# Shaping a nanobody against a YbjN domain protein

The starting design is a nanobody (VHH) that sits against the strands and adjoining loops of a YbjN domain-containing protein from Actinomycetaceae.

Target sequence: MRFLALLVEINGNFVKKGKESMGYIESNSADRLKIPTPVTQDRLKDLFNQRSWTWFVDNEGDLGGRWNGYTFYFLLTGTKQEILHILGGWGNPINPDRLPEARAFIADWHRKHLWPKVCSTLNDQGVVNIRVENTVDWESGATDEQLYQQIDCALGTGMQFFEALNEELSL

Starting nanobody: QVQLVESGGGLVQAGGSLRLSCAASGILLEDFAVAWYRQDPGKQRALVARIKASWFIKYDDSVKGRFTISRDNAKNTVHLQMNSLKPEDTAVYYCNAWDPDTSDEYWGQGTQVTVSS

Structure prediction before any mutation:
């Protein structure tokens, strides 16, 4: 709840806040924010800490956290660890009888929205799981502002989609 | 008291199938990262398959397309469907559960899988 309230206020509008919310905390922080640097897991943890977000690193070394009850993972891939994949799961398996309904909702979402990318998976028991994705190639590095923008978009639009799906399926 | 109990192992001919089950008590597996590991005689345990957050699944390359991990939250169990079994799949298979909130880790006792040529 606490993290969602902060994210919804920041992410739900995608409208720039007042100038004072940016760039005047410390000279070192301001200098770092203007210079693109490589994306790393430690850097992501620092950004989460600056937002007072809790996070975990699992026994595979993957960074994750929870927002509004939804779990998201932050994966770095590519030959230089330059690609940031932000993945979130709905967590509610869908009976295959409802698969056409879910697919129609996802297709309509993609026609109407730029984010997130939505995928479904089907296991051998016929259960469908829904996940959201946001992926950026940071080969040339990223500023802290650029990383926050990707993170906020991924979390905000991902949760927006999950809540809309809950409503559509009467959950 | 947390307990993980594996079942479904046994002897099977090459090309056959087995379904392993991991039943939990004292925890809700839906809140855990759950994995199957294998142990060959004289070797360390190696990851076979893992499901995290009920939707994020990873397989060792040697089992992709043949093994499927799945979660049944209503029965508080996790399964490993093992198809097209080969003699090199012979090992003791262990269920593992890891809590991302507390870092607690639990292991089952293991179940033997033996694939005859």
């Amino acid at each position: 709840m606490r993290f969602l309230a902060l994210l919804v206020e920041i992410n739900g509008n995608f409208v720039k806040k007042g100038k004072e919310s940016m760039g005047y905390i410390e000279s070192n922080s301001a200098d770092r924010l203007k210079i693109p640097t490589p994306v790393t897991q430690d850097r992501l943890k620092d950004l989460f800490n600056q937002r007072s977000w809790t996070w975990f690193v699992d026994n595979e070394g993957d960074l994750g956290g929870r927002w509004n009850g939804y779990t998201f993972y932050f994966l770095l891939t590519g030959t230089k660890q330059e690609i940031l994949h932000i993945l979130g799961g709905w967590g509610n398996p869908i009976n295959p009888d409802r698969l056409p309904e879910a697919r129609a909702f996802i297709a309509d979402w993609h026609r109407k929205h730029l984010w997130p990318k939505v995928c479904s998976t089907l296991n051998d028991q016929g259960v469908v799981n829904i996940r959201v994705e946001n992926t950026v190639d940071w080969e040339s590095g990223a500023t802290d502002e650029q990383l926050y923008q990707q993170i906020d978009c991924a979390l905000g639009t991902g949760m927006q989609f999950f809540e809309a799906l809950n409503e559509e399926l009467s959950l | 008291q947390v307990q993980l109990v594996e079942s479904g192992g046994g002897l099977v001919q090459a090309g056959g199938s087995l379904r392993l089950s991991c039943a939990a008590s004292g925890i809700l597996l839906e809140d855990f990262a759950v994995a199957w590991y294998r142990q060959d005689p004289g070797k360390q345990r190696a990851l076979v398959a893992r499901i995290k957050a009920s939707w994020f699944i990873k397989y060792d390359d040697s089992v992709k397309g043949r093994f499927t991990i799945s979660r049944d939250n209503a029965k508080n169990t996790v399964h490993l469907q093992m198809n097209s079994l080969k003699p090199e799949d012979t090992a003791v298979y262990y269920c593992n559960a890891w809590d991302p909130d507390t870092s607690d880790e639990y292991w089952g006792q293991g179940t033997q899988v033996t694939v005859s040529s």

All structures and outcomes here are computed, and none has been checked by experiment. Residues are numbered sequentially along each chain, without an antibody scheme.

CDR2 supplies most of the starting interface. Its Trp55 and Phe56 lie on the strands around target Tyr73 and Leu87, while Arg50, Lys52 and Lys58 meet an acidic patch formed by target Asp58, Glu60 and Asp62. In CDR3, Trp98 rests on target Asp58 and Asn59, and Pro100 on the target's own Phe56.

Each candidate makes one swap in the parent sequence, meaning the best design so far, and is compared with it.

## CDR1 and CDR3

Leu29Phe enlarges a CDR1 residue that has no stable contact with the target. Predicted affinity rises sharply, and this candidate becomes the parent sequence. Phe29 makes no lasting contact either, but in the binder's framework Arg19 now hydrogen-bonds to target Gln125 and Thr68 meets target Asn123. The ring may act indirectly, by adjusting the loop or the way the nanobody sits.

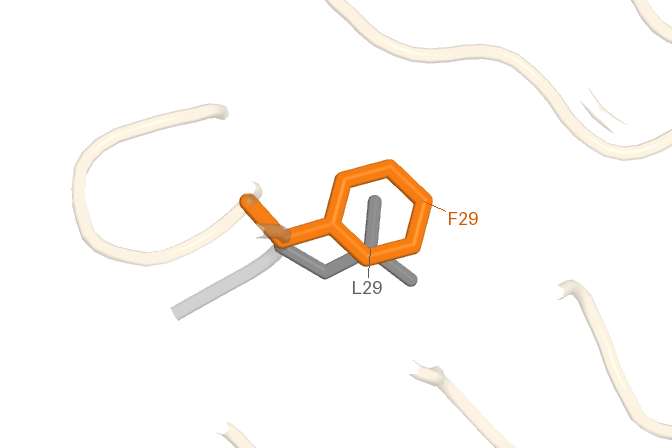
Leu29Phe, with the old side chain gray and the new one orange; target residues, blue in close-ups, are too distant to appear here. The close-ups each come from a single predicted structure, whose polar contacts are dashed; the discussion ignores those that don't recur across predictions.

Pro100Glu replaces a CDR3 proline that only grazes target Phe56 and Arg66 in the parent sequence. The candidate underperforms badly in silico. Glu100 just brushes target Tyr73, forms no salt bridge with Arg66, and the new framework contacts vanish. Proline's rigidity may matter more here than its light contacts suggest.

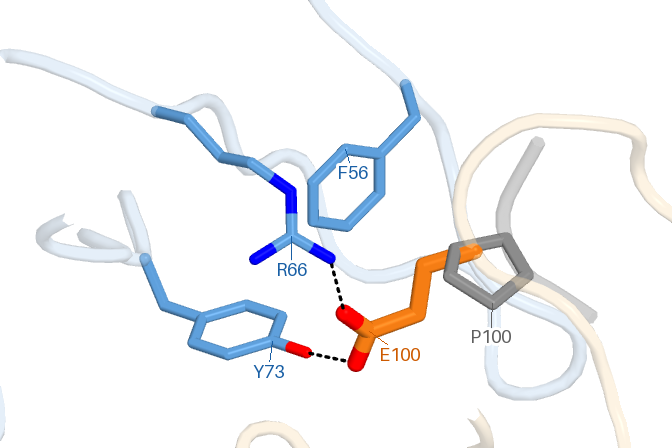
Pro100Glu, with target Phe56, Arg66 and Tyr73.

## CDR2 across the acidic patch and strands

Arg50Tyr exchanges an arginine that lies against target Glu60 and forms a salt bridge with it. Predicted affinity is much lower. Tyr50 still touches Glu60 and hydrogen-bonds to target Asp62, and binder Tyr37 gains a hydrogen bond to Glu60. However, binder Lys52 loses its own salt bridge to Glu60, and the Arg19 and Thr68 framework contacts disappear. Neutral hydrogen bonds seem a poor substitute for charge pairing at this spot.

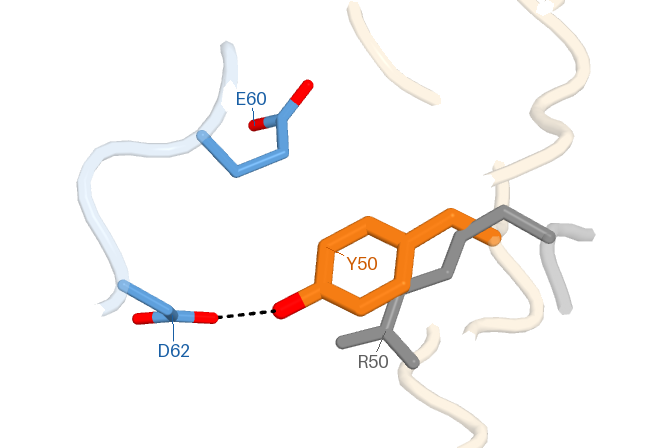
Arg50Tyr, with target Glu60 and Asp62.

Phe56Leu alters the binder ring that nestles against target Tyr73, Leu75 and Leu87. The result is a steep fall in predicted affinity. Of those residues, leucine reaches only Tyr73, and binder Thr68 parts from target Asn123. Leucine is hydrophobic too, so the patch probably needs the breadth of the phenyl ring.

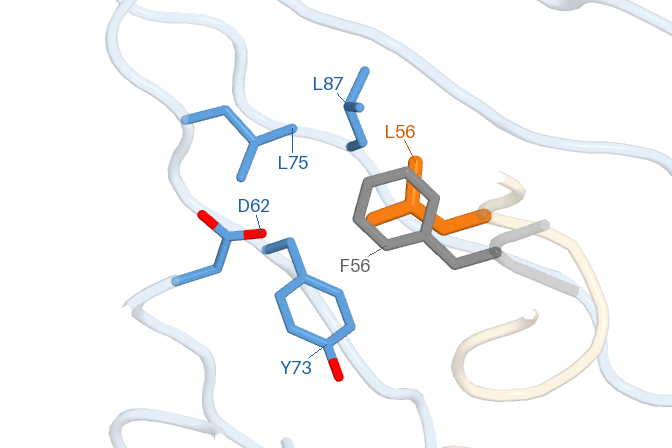
Binder Phe56Leu, with target Asp62, Tyr73, Leu75 and Leu87.

## The CDR3 edge

Trp98Tyr puts a smaller aromatic where tryptophan rests on target Asp58 and Asn59. This candidate outperforms the parent sequence in silico, and the swap is carried forward with Leu29Phe. Tyr98 keeps the same partners, while binder Pro100 settles against target Asp58 and binder Lys52 packs less closely there. The smaller ring may let CDR3 fit this polar edge more snugly.

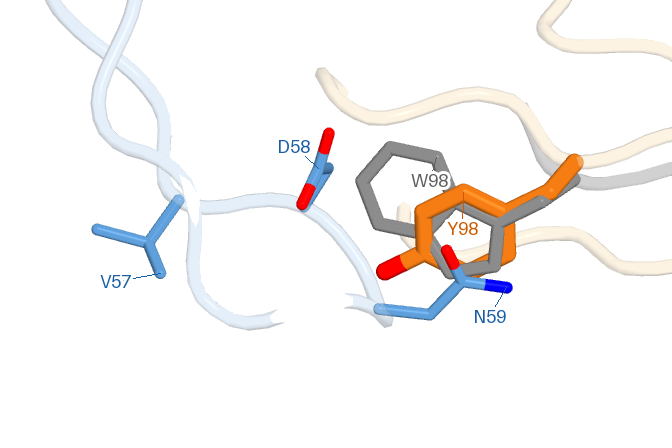
Trp98Tyr, with target Val57, Asp58 and Asn59.

Asp101Thr removes a CDR3 charge that pairs with target Arg66. Predicted affinity is essentially unchanged, and the parent sequence keeps its aspartate. Thr101 leans on target Phe56 instead, so new packing plausibly offsets the lost salt bridge.

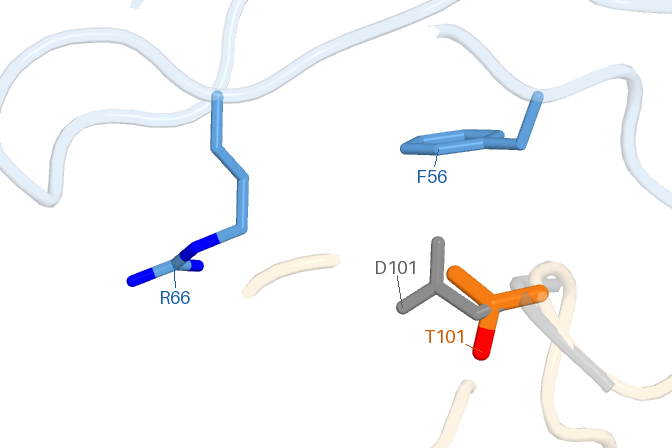
Asp101Thr, with target Phe56 and Arg66.

## The CDR2 tip and its flanking lysines

Phe56Leu returns, now alongside Tyr98, again replacing the binder ring that spans target Tyr73, Leu75 and Leu87. Predicted affinity falls. Leucine once more retains only Tyr73, and binder Thr68 loses its hold on target Asn123, Asp124 and Gln125. The same local loss in both backgrounds suggests that leucine cannot cover this surface.

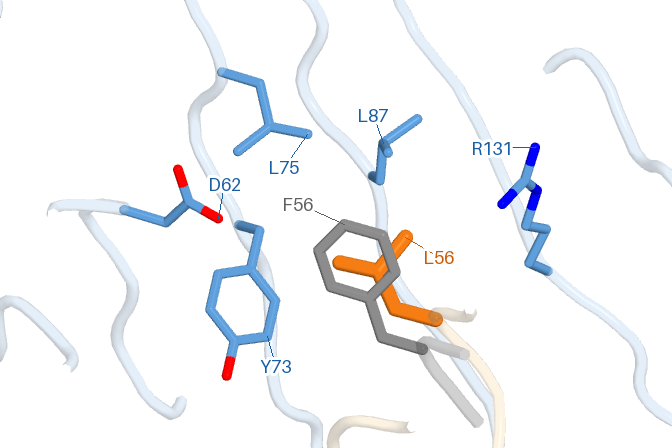
Binder Phe56Leu, with target Asp62, Tyr73, Leu75, Leu87 and Arg131.

Phe56His offers a different ring to the same target residues, Tyr73, Leu75 and Leu87. In silico, it underperforms by a wide margin. Histidine stays on Tyr73 but leaves both leucines. It is smaller and more polar than phenylalanine, so this position appears to need size and hydrophobicity together.

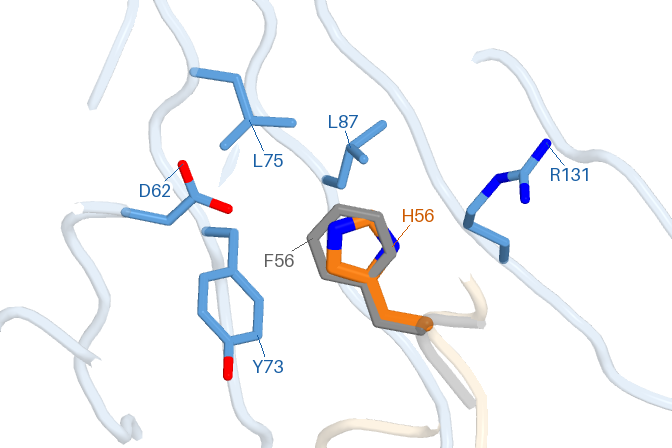
Binder Phe56His, with target Asp62, Tyr73, Leu75, Leu87 and Arg131.

Ser54Glu changes a small CDR2 residue that sits against target Gly91. Predicted affinity falls a long way. Glu54 still touches Gly91, and binder Trp55 adds a contact with target Asn129, but binder Thr68 separates from target Asn123 and Asp124. The local contacts do not explain so large a drop, though a long, charged side chain may be hard to accommodate beside the target's backbone.

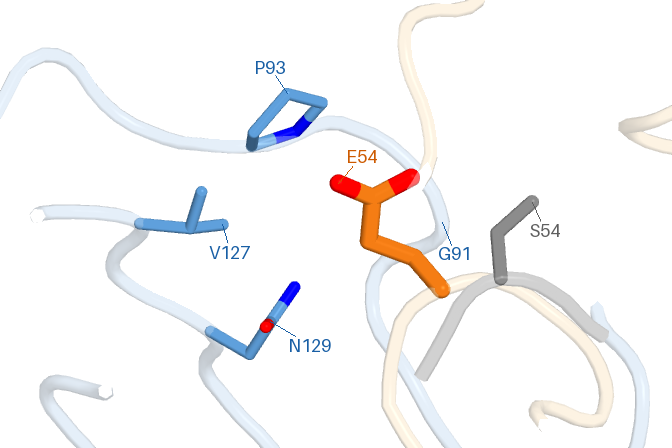
Ser54Glu, with target Gly91, Pro93, Val127 and Asn129.

Trp55Thr replaces the indole that stretches across target Tyr73, Leu87, Gly88, Gly89 and Arg131. The candidate's predicted affinity is far lower. Threonine only skims target Gly89, Asn129, Ile130 and Arg131, and binder Ser54 and Thr68 also lose contacts. Glycines have no side chains, so they probably leave a shallow hollow on the strand that a broad ring fills and threonine cannot.

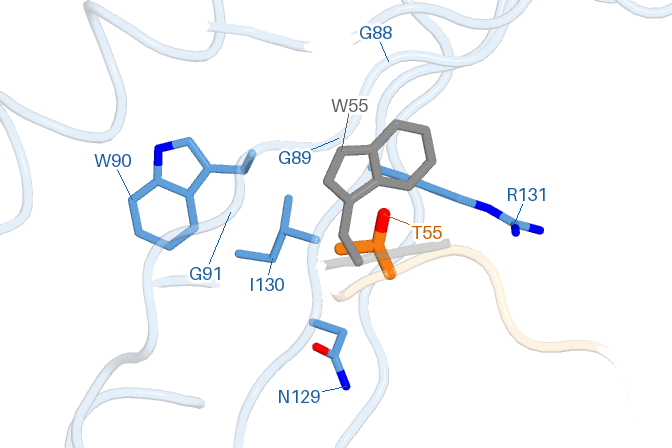
Trp55Thr, with target Gly88 to Gly91 and Asn129 to Arg131.

Lys52Asp reverses the charge of a lysine that forms salt bridges with target Asp58, Glu60 and Asp62 and lies against Tyr73. It underperforms heavily in silico. Asp52 touches and hydrogen-bonds to Tyr73, but the nanobody shifts. Binder Arg50 leaves target Glu60 for Asp58, while binder Tyr37 and Leu47 come against Glu60. Repulsion between the new carboxylate and the acidic patch is the likely cause.

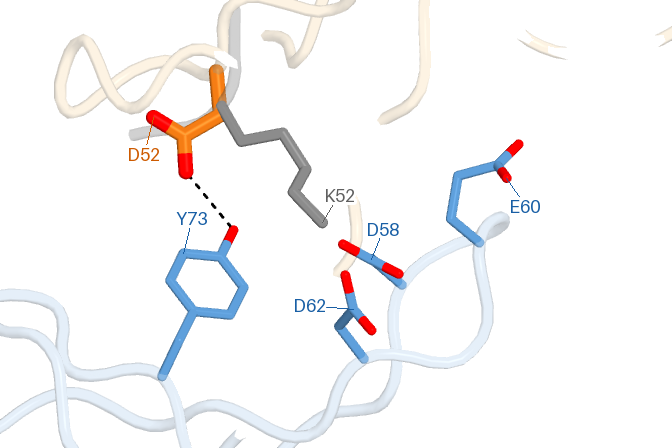
Lys52Asp, with target Asp58, Glu60, Asp62 and Tyr73.

Lys58Val takes away another binder lysine, this one paired with target Glu60. Predicted affinity holds about level, and the swap is not adopted. Valine makes only glancing contact with Glu60, and binder Phe56 slips off target Leu87. This salt bridge may be dispensable because binder Arg50 and Lys52 already engage the same glutamate.

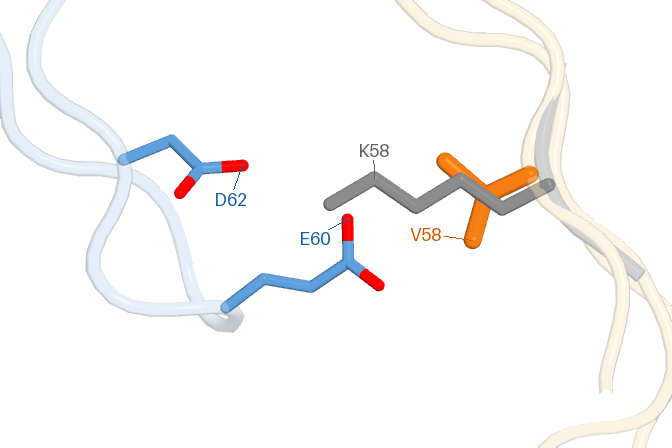
Lys58Val, with target Glu60 and Asp62.

Trp55Ser puts a small polar residue in place of the ring covering target Tyr73, Leu87, Gly88, Gly89 and Arg131. A large fall in predicted affinity follows. Serine scarcely reaches target Asn129 and Arg131, and the nanobody moves. Binder Ser54 takes over from binder Phe56 against target Tyr73, and binder Asp72 meets target Val127. As with threonine, the likely problem is the surface left uncovered.

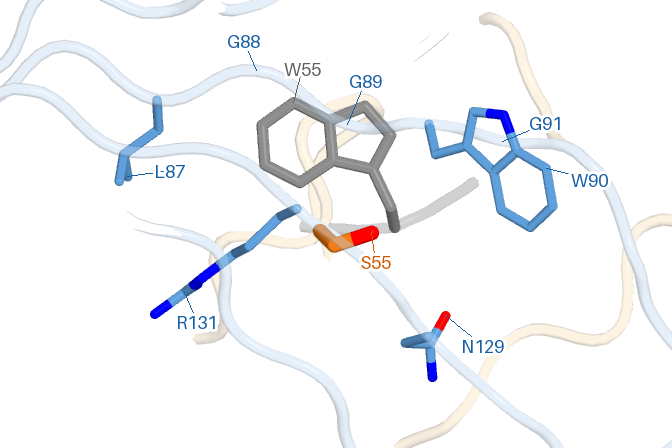
Trp55Ser, with target Leu87 to Gly91, Asn129 and Arg131.

## Around target Asp58 and Arg66

Ala33Pro changes a CDR1 alanine with no persistent target contact. Predicted affinity is higher, and the swap joins the parent sequence. Pro33 rests against target Asp58, while nearby binder Asp31 gains packing and a salt bridge with target Arg66, plus a hydrogen bond to target Thr71. In exchange, binder Ala53, Ser54 and Phe56 lose touch with target Thr71, Gly91 and Leu87, respectively. Proline restricts the backbone and may hold CDR1 in a shape that presents Asp31 to the target.

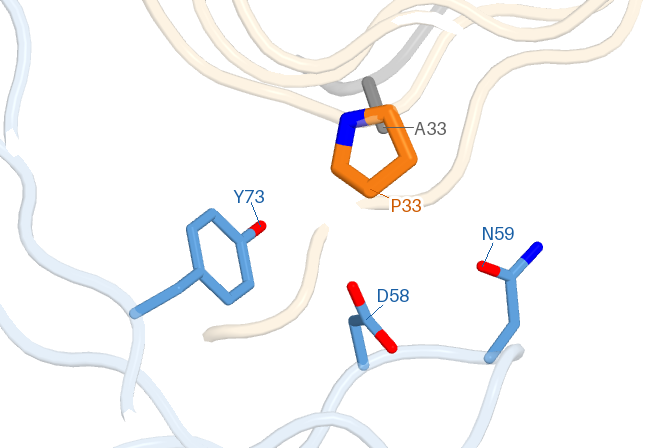
Ala33Pro, with target Asp58, Asn59 and Tyr73.

Asp101Arg reverses the CDR3 charge that pairs with target Arg66. The candidate underperforms the parent sequence in silico. Arg101 finds no stable partner, and CDR1 loses the packing of Asp31 on target Arg66 and Thr71 and of Pro33 on target Asp58. Since neutral threonine is tolerated in an earlier background, repulsion from Arg66 or added bulk is a likelier cause than the missing salt bridge alone.

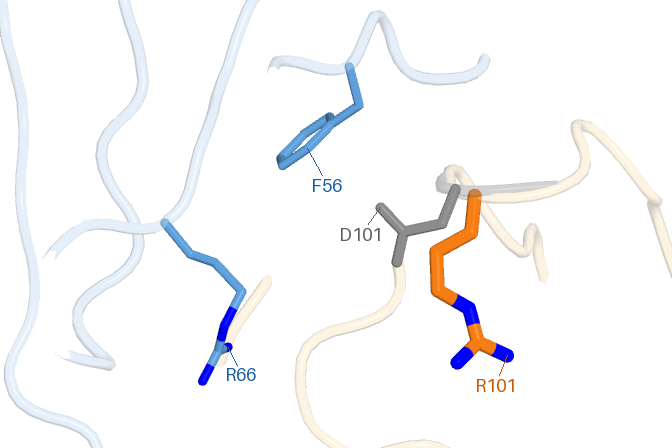
Asp101Arg, with target Phe56 and Arg66.

## The whole interface

The best design is Leu29Phe/Ala33Pro/Trp98Tyr, and its predicted affinity is far higher than that of the starting nanobody.

Final sequence: QVQLVESGGGLVQAGGSLRLSCAASGILFEDFPVAWYRQDPGKQRALVARIKASWFIKYDDSVKGRFTISRDNAKNTVHLQMNSLKPEDTAVYYCNAYDPDTSDEYWGQGTQVTVSS

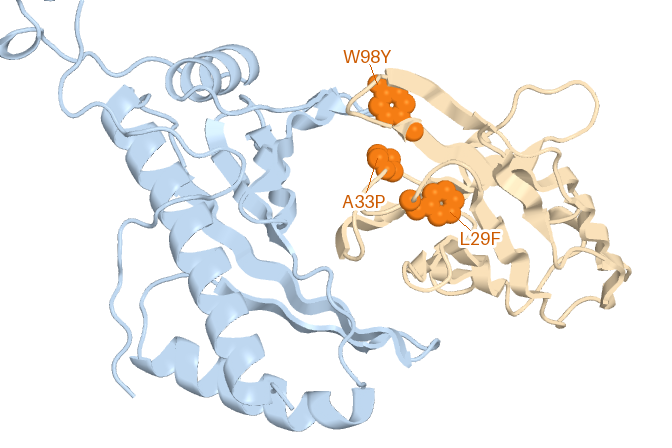
The final complex, with the target pale blue, the binder pale orange and the side chains of Leu29Phe/Ala33Pro/Trp98Tyr as orange spheres.

The predictions favor a binder that covers the target's strands with large, hydrophobic aromatic rings: tryptophan at position 55 over target Gly88 and Gly89, and phenylalanine at 56 against target Tyr73 and Leu75. Beside them, the acidic patch calls for positive charge from binder Arg50 and Lys52, whereas Lys58 can give way to valine at little predicted cost.

Around this core, the models prefer tyrosine to tryptophan at binder position 98, proline at 33 and 100, and phenylalanine at 29, even though that ring has no steady target contact. Binder Asp31 and Asp101 complement target Arg66, with threonine an acceptable alternative at 101. Framework contacts from Arg19 and Thr68 to target Asn123 through Gln125 fade in many underperforming candidates and seem worth preserving, although no swap tests them directly.

On the binder, the predictions argue against smaller side chains at 55 or 56, removing the positive charge at 50 or reversing it at 52, glutamate at 54 or 100, and arginine at 101 beside the target's own Arg66.